Interviewer: What surface of the target does this minibinder cover?

Designer: The target is an OB-fold nucleic acid binding domain-containing protein from Chloroflexota. The binder's first strand pairs with a target strand, while its helices cover a largely hydrophobic helix and the loop after it. All the structures and effects here are computed predictions for the interface, not measurements.

Interviewer: The target sequence is: MGVYALVKTVSRRLESIVMSLTDALPPYNVVQGALNSKETSPDGTCYFYVAAAKIEVDEATFGMLEVGDMLKVRYTRGDRAINIDRYVPLNGQE

The starting binder is: QRIIRIDQYPDPARKFRGAREEYGLSDEEFARLKRLLRARVREVEREGRAYMARLKREGRAEGDLAHYLYLKKRDEQKYRELMAAIAAA

The two are predicted to dock like this:
Amino acid sequence: MGVYALVKTVSRRLESIVMSLTDALPPYNVVQGALNSKETSPDGTCYFYVAAAKIEVDEATFGMLEVGDMLKVRYTRGDRAINIDRYVPLNGQE
Amino acid sequence: QRIIRIDQYPDPARKFRGAREEYGLSDEEFARLKRLLRARVREVEREGRAYMARLKREGRAEGDLAHYLYLKKRDEQKYRELMAAIAAA
């Protein structure tokens, strides 16, 4: 492996770290609606589909929320959830 | 109605403070990371300011000026906190 190939690999690694560290910076996108479906990709990444958006969520959130839940999701330009509000009816009929 | 809030993403400044050890960066790599990161934060901040200015021009703050000001104040704090962490490292 030549010096050129090593430098390109290090540059890509640093750029990936920069994008990861800054992805959580505002401004954020917002969608609101029912959780239409959820899925896990082959690499283990968890996703929610809400309105027209496909949004990455962590495993804990994936397990806590179910299809049909009414959500407001704030997410990054990298399509990763920052915050999810679930709206629960007060009049106790589940 | 009840609102159950779930937060998922750690503070960018806190994440940065652990980055050198997490990624095993050499002195040269870390110095370069800081430069690249500062440039990216400034770029994202400019985009955020442009976005908020657009909301104001388009009247998207109809009945909601307080919400606009809250978002601006909170969002600007995140840029400042990350930039301060980079400067301190």

What happens with binder Gln8 to Ile?

Designer: Gln8, just past the binder's strand, packs against target Val57, Asp58 and Thr61 and hydrogen-bonds to Asp58, Thr61, Ala81 and Ile82. With the edit, the modelled interaction gets stronger, and this variant becomes the current lead. Ile8 keeps the backbone bond to Ile82 and packs on target Asp58, Thr61, Ala81 and Ile84. Nonpolar packing apparently outweighs the lost hydrogen bonds.

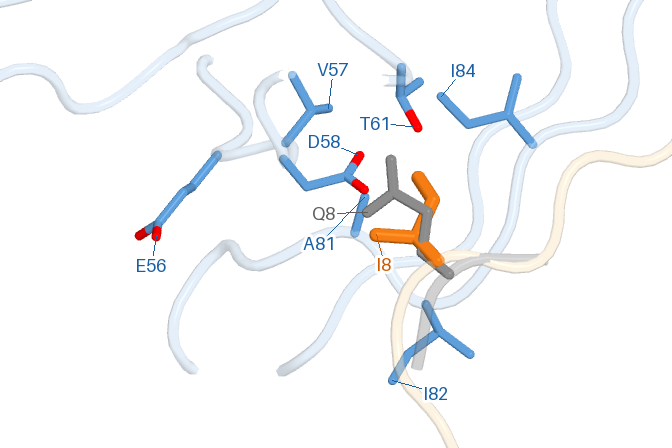
Gln8 to Ile near target Asp58, Thr61, Ala81 and Ile84, with the old side chain gray, the new one orange and target residues blue. In every panel, a dashed line is a polar contact in that particular model; a bond that most other predictions lack is treated as absent in the text.

Interviewer: What about binder Arg32 to Asn with Tyr79 to Gln?

Designer: Arg32 lies against target Leu14, and Tyr79 covers target Leu25 and Pro26, hydrogen-bonding to the latter's backbone. The modelled interaction holds steady. Asn32 only grazes Leu14 and Gln79 keeps just Leu25, but the binder's strand gains hydrogen bonds to target Asn83, which may compensate.

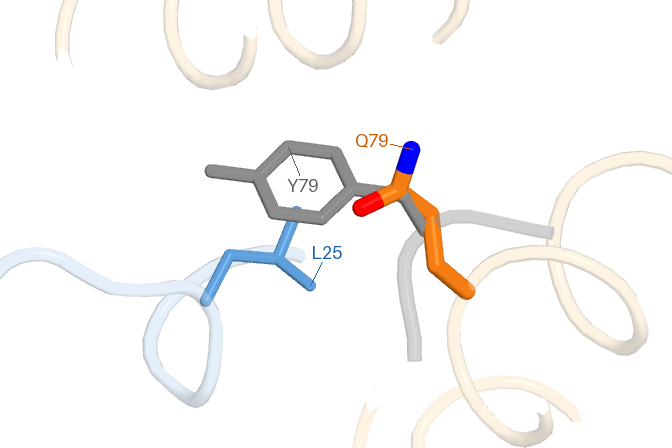
Tyr79 to Gln beside target Leu25, with the old binder overlaid on the new pose.

Interviewer: And Tyr23 to Glu, in the binder's first helix?

Designer: Tyr23 packs on target Ile17 and makes a backbone hydrogen bond to target Arg13. Predicted strength stays about level, so the edit is set aside. Glu23 keeps both contacts and adds a salt bridge to Arg13, perhaps gaining little because water competes for the charges.

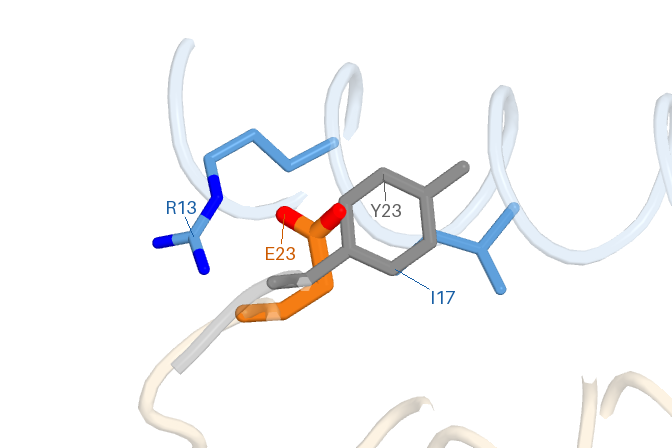
Tyr23 to Glu beside target Arg13 and Ile17.

Interviewer: Suppose the binder takes Ile8 to His and Tyr79 to Trp.

Designer: Ile8 rests among target Asp58, Thr61, Ala81 and Ile84, and Tyr79 on target Leu25 and Pro26. The modelled interaction gets much weaker. His8 hydrogen-bonds to Asp58 but leaves Thr61 and Ile84, while Trp79 trades Pro26 for target Ala24. Binder Tyr9 also loses contacts. Either bulky ring could be fitting poorly.

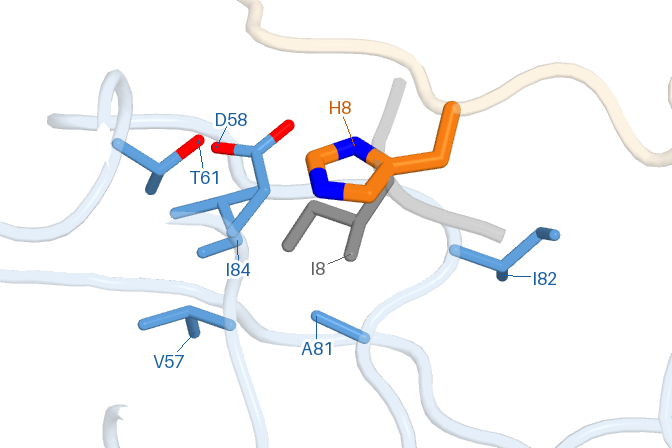
Ile8 to His among target Asp58, Thr61, Ala81, Ile82 and Ile84.

Interviewer: How does binder Ile6 to Leu with Leu25 to Glu fare?

Designer: Ile6 packs on target Met64 and Leu65 and pairs with the backbone of target Ile84. The binder's Leu25 brushes target Arg13, Leu14 and Ile17. This pair weakens the modelled interaction. Leu6 keeps the same partners and Glu25 forms a salt bridge with Arg13, so the contacts don't explain it. Leucine's lower preference for strands, or a charge near hydrophobic residues, might.

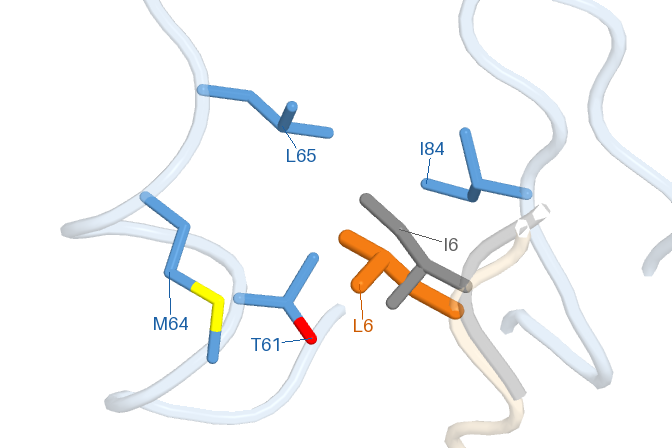
Ile6 to Leu near target Met64, Leu65 and Ile84.

Interviewer: What does binder Asp7 to Glu do?

Designer: Asp7, on the strand, makes only glancing contact with target Ile82 and Asn83. The modelled interaction is essentially unchanged. Glu7 is just as peripheral, so the extra length seems to reach nothing useful.

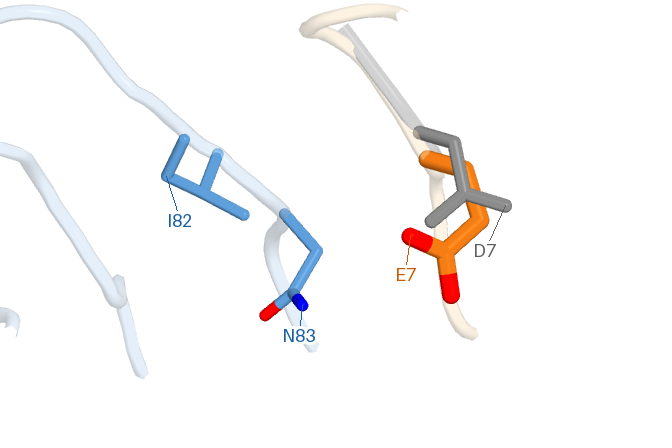
Asp7 to Glu beside target Ile82 and Asn83.

Interviewer: And Asp75 to Val, in the binder's third helix?

Designer: Asp75 leans on target Pro26. There is no real change in predicted strength. Val75 keeps Pro26 and adds target Ile82, but binder Tyr9 loses its hold on target Ser20 and Ala24, so gains and losses may cancel.

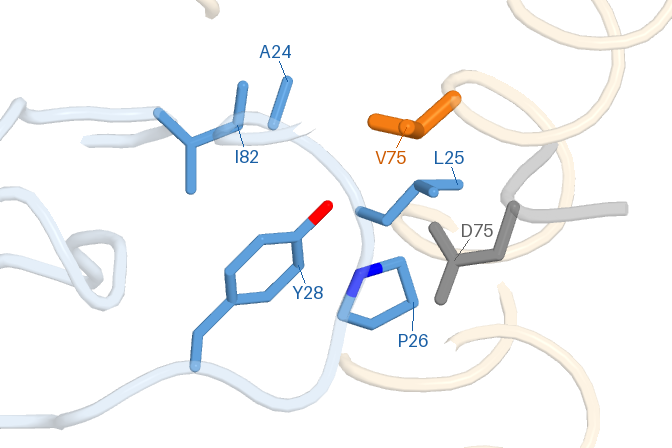
Asp75 to Val near target Pro26 and Ile82, with the old binder overlaid on the new pose.

Interviewer: What about binder Tyr79 to Ala?

Designer: That removes the ring covering target Leu25 and Pro26, and its hydrogen bond. The modelled interaction stays much the same. Ala79 touches only Leu25, and the binder's strand gains bonds to target Asn83, as in the Gln79 variant. The ring appears dispensable when the pose can adjust.

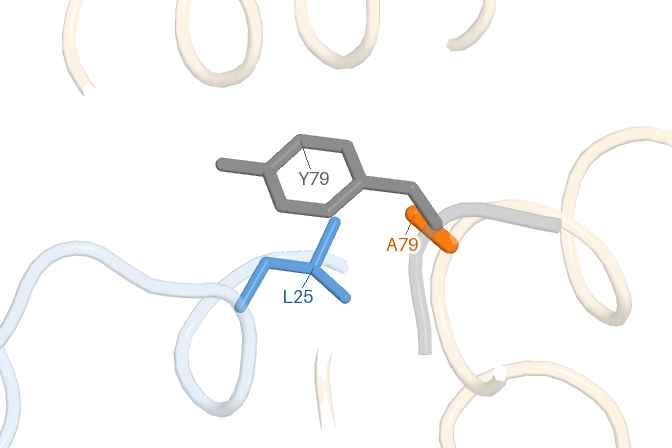
Tyr79 to Ala beside target Leu25, with the old binder overlaid on the new pose.

Interviewer: And binder Glu29 to Pro?

Designer: Glu29, early in the second helix, skims target Val10, Arg13 and Leu14. The edit makes no clear difference to the modelled interaction. Pro29 just grazes Leu14. There is little contact to lose, and helices often tolerate proline near their start.

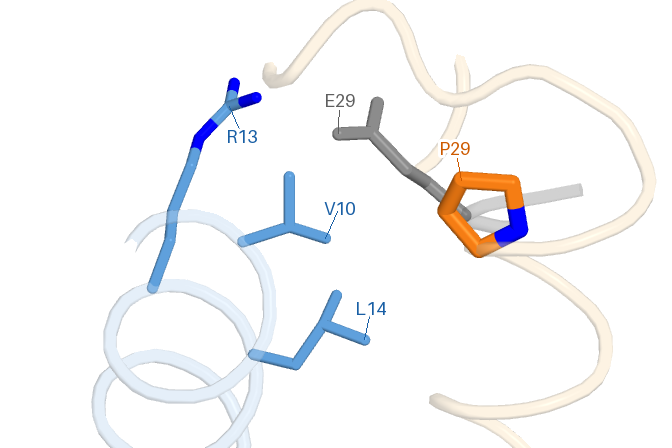
Glu29 to Pro near target Val10, Arg13 and Leu14.

Interviewer: What comes of binder Arg40 to Leu with Lys78 to Ser?

Designer: Arg40 stretches across target Val18, Met19 and Thr22, and Lys78 lies on target Pro26. The result is a much weaker modelled interaction. Leu40 touches target Val3, Thr22 and Leu25 instead, Ser78 has no stable partner, and binder Leu37 loses Val18. Both long side chains probably supply useful packing, though their shares can't be separated.

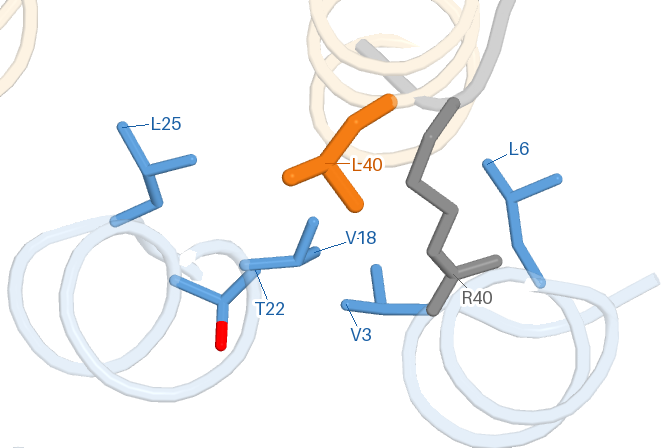
Arg40 to Leu near target Val3, Val18, Thr22 and Leu25, with the old binder overlaid on the new pose.

Interviewer: How about binder Tyr9 to Glu?

Designer: This loop residue packs on target Ala24, Arg80 and Ile82 and hydrogen-bonds to the backbones of target Ser20 and Ile82. The modelled interaction comes out about even. Glu9 makes no lasting contact with the target, so the contacts don't explain this tolerance.

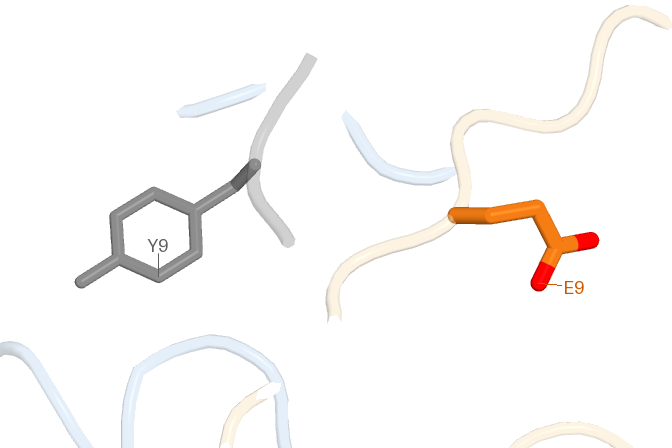
Tyr9 to Glu, with the old binder overlaid on the new pose and no target residue close enough to draw.

Interviewer: And Ile3 to Pro, in the binder's strand?

Designer: Ile3 packs against target Asp85 and Tyr87. The modelled interaction gets weaker. Pro3 sits against target Val88 instead, and binder Arg2 loses its backbone bond to that residue. Proline, with its constrained backbone and no amide hydrogen, probably disturbs the strand pairing.

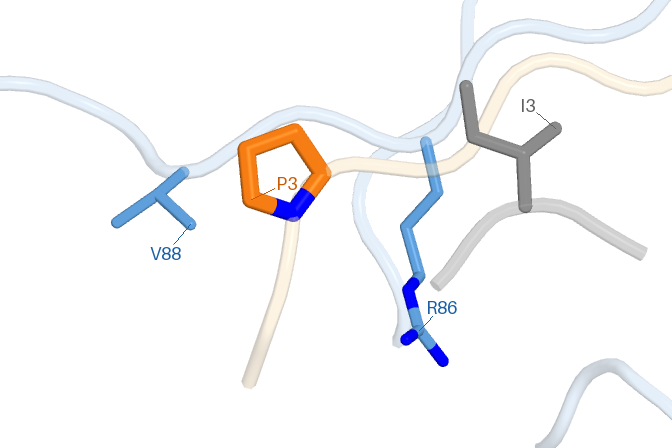
Ile3 to Pro near target Arg86 and Val88, with the old binder overlaid on the new pose.

Interviewer: What if binder Tyr23 to Glu comes with Gly48 to Ala?

Designer: Tyr23 contacts target Arg13 and Ile17, while Gly48, in the second helix, lightly touches target Pro27 and Arg77. Together the edits strengthen the modelled interaction, and both join Ile8 in the current lead. Glu23 again forms a salt bridge with Arg13, and Ala48 grazes target Pro26 and Pro27. Since Glu23 alone changes little, Ala48 or the combination seems responsible, perhaps because alanine steadies the helix.

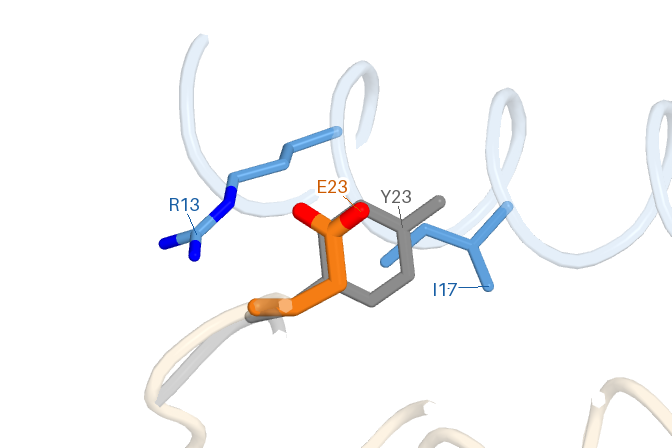
Tyr23 to Glu, in the variant that also has Ala48, beside target Arg13 and Ile17.

Interviewer: What about binder Arg5 to Ala with Leu25 to Ile?

Designer: Arg5 packs on target Asn83 and forms a salt bridge with target Asp85, though it is near the like charge of target Arg74. The binder's Leu25 now packs on target Leu14. The modelled interaction weakens. Ala5 scarcely reaches the target strand, and Ile25 only brushes target Ile17. Losing either the salt bridge or the Leu14 packing could account for it.

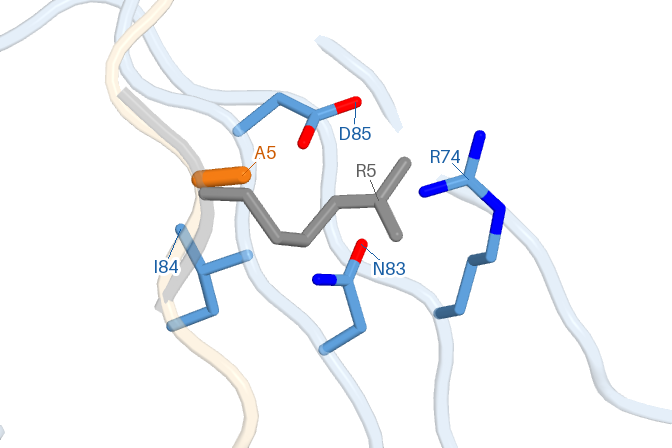
Arg5 to Ala near target Arg74, Asn83, Ile84 and Asp85.

Interviewer: And binder Tyr9 to Pro?

Designer: In the current lead, Tyr9 packs on target Arg80 and Ile82 and shares a backbone hydrogen bond with Ile82. Here the modelled interaction becomes far weaker. Pro9 hardly meets Ile82, and binder Ile8 loses target Asp58. Glutamate is tolerated in the earlier lead despite losing contacts too, so the likelier cause is proline distorting the loop.

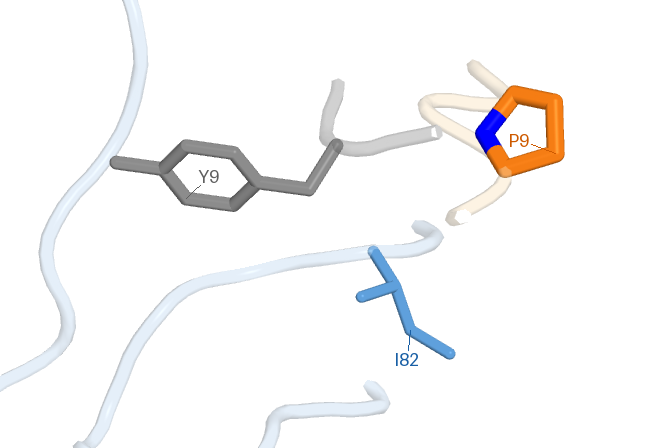
Tyr9 to Pro beside target Ile82, with the old binder overlaid on the new pose.

Interviewer: How does binder Ile3 to Arg with Tyr79 to Asn turn out?

Designer: Ile3 lies on target Asp85 and Tyr87, and Tyr79 on target Leu25 and Pro26. Predicted strength falls sharply. Arg3 keeps its partners and adds a salt bridge to Asp85, while Asn79 nearly loses touch with the target. Earlier tolerance of alanine at 79 casts some suspicion on Arg3, but neither edit is isolated.

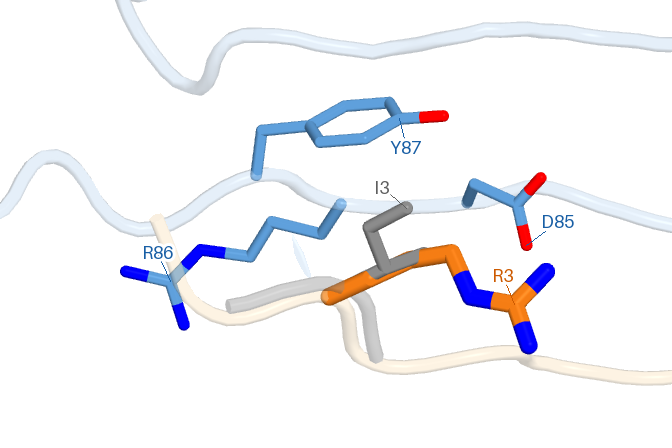
Ile3 to Arg near target Asp85, Arg86 and Tyr87.

Interviewer: What about binder Ala48 to Gly with Met52 to Phe?

Designer: Ala48 grazes target Pro26 and Pro27, and Met52 packs on Pro27. The variant has a weaker modelled interaction. Gly48 only skims Pro27, and Phe52 finds no steady contact. A more flexible helix, lost methionine packing or both could be the reason.

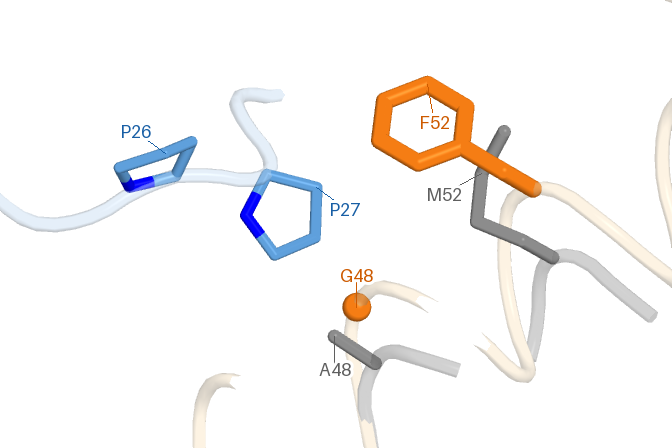
Ala48 to Gly and Met52 to Phe near target Pro26 and Pro27.

Interviewer: And binder Leu37 to Pro?

Designer: Leu37, well inside the second helix, packs on target Val18 and Leu21. The modelled interaction gets much weaker, and the variant cannot be placed reliably on the target, so its contacts are uncertain. Proline probably disrupts the helix as well as removing the leucine's packing.

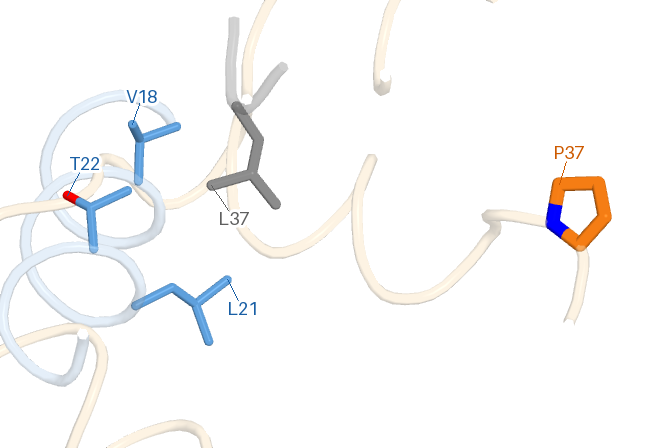
Leu37 to Pro near target Val18, Leu21 and Thr22, with the variant overlaid on the earlier design's pose.

Interviewer: Which design comes out best overall?

Designer: The one carrying Gln8 to Ile, Tyr23 to Glu and Gly48 to Ala. Its interface is confidently predicted, and its modelled interaction is much stronger than the starting binder's.

Its sequence is: QRIIRIDIYPDPARKFRGAREEEGLSDEEFARLKRLLRARVREVEREARAYMARLKREGRAEGDLAHYLYLKKRDEQKYRELMAAIAAA

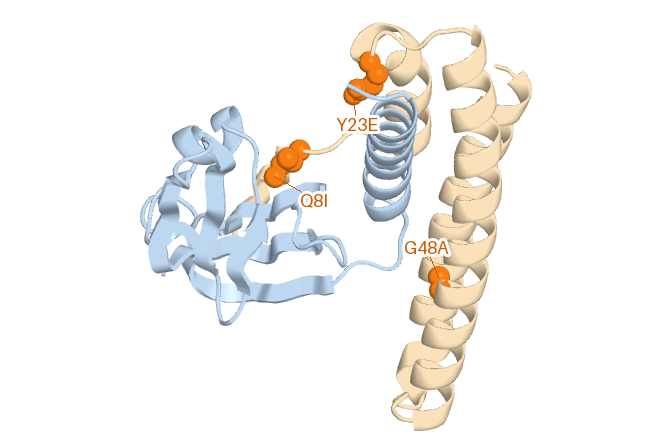
The final complex, with the target pale blue, the binder pale orange and side chains that differ from the start as orange spheres.

Interviewer: So what does this target want from a binder?

Designer: The predictions favor a strand paired along target Ile82 to Val88, with isoleucines at binder positions 3 and 6 and Arg5 facing target Asp85. Isoleucine at binder position 8, against target Thr61, Ala81 and Ile84, is the clearest single gain.

Over the target's helix, they favor keeping nonpolar packing from binder Leu25, Leu37 and the long stem of Arg40. At target Pro26 and Pro27, they favor binder Met52 and Lys78, plus a helix-friendly Ala48, combined with Glu23 facing target Arg13. Much of this rests on paired edits, so individual roles are less certain.

Binder positions 7, 29 and 75 tolerate the substitutions tried, and 79 accepts alanine. The predictions argue against proline at binder positions 3, 9 and 37, against shortening both Arg40 and Lys78, and against relying on an added salt bridge alone.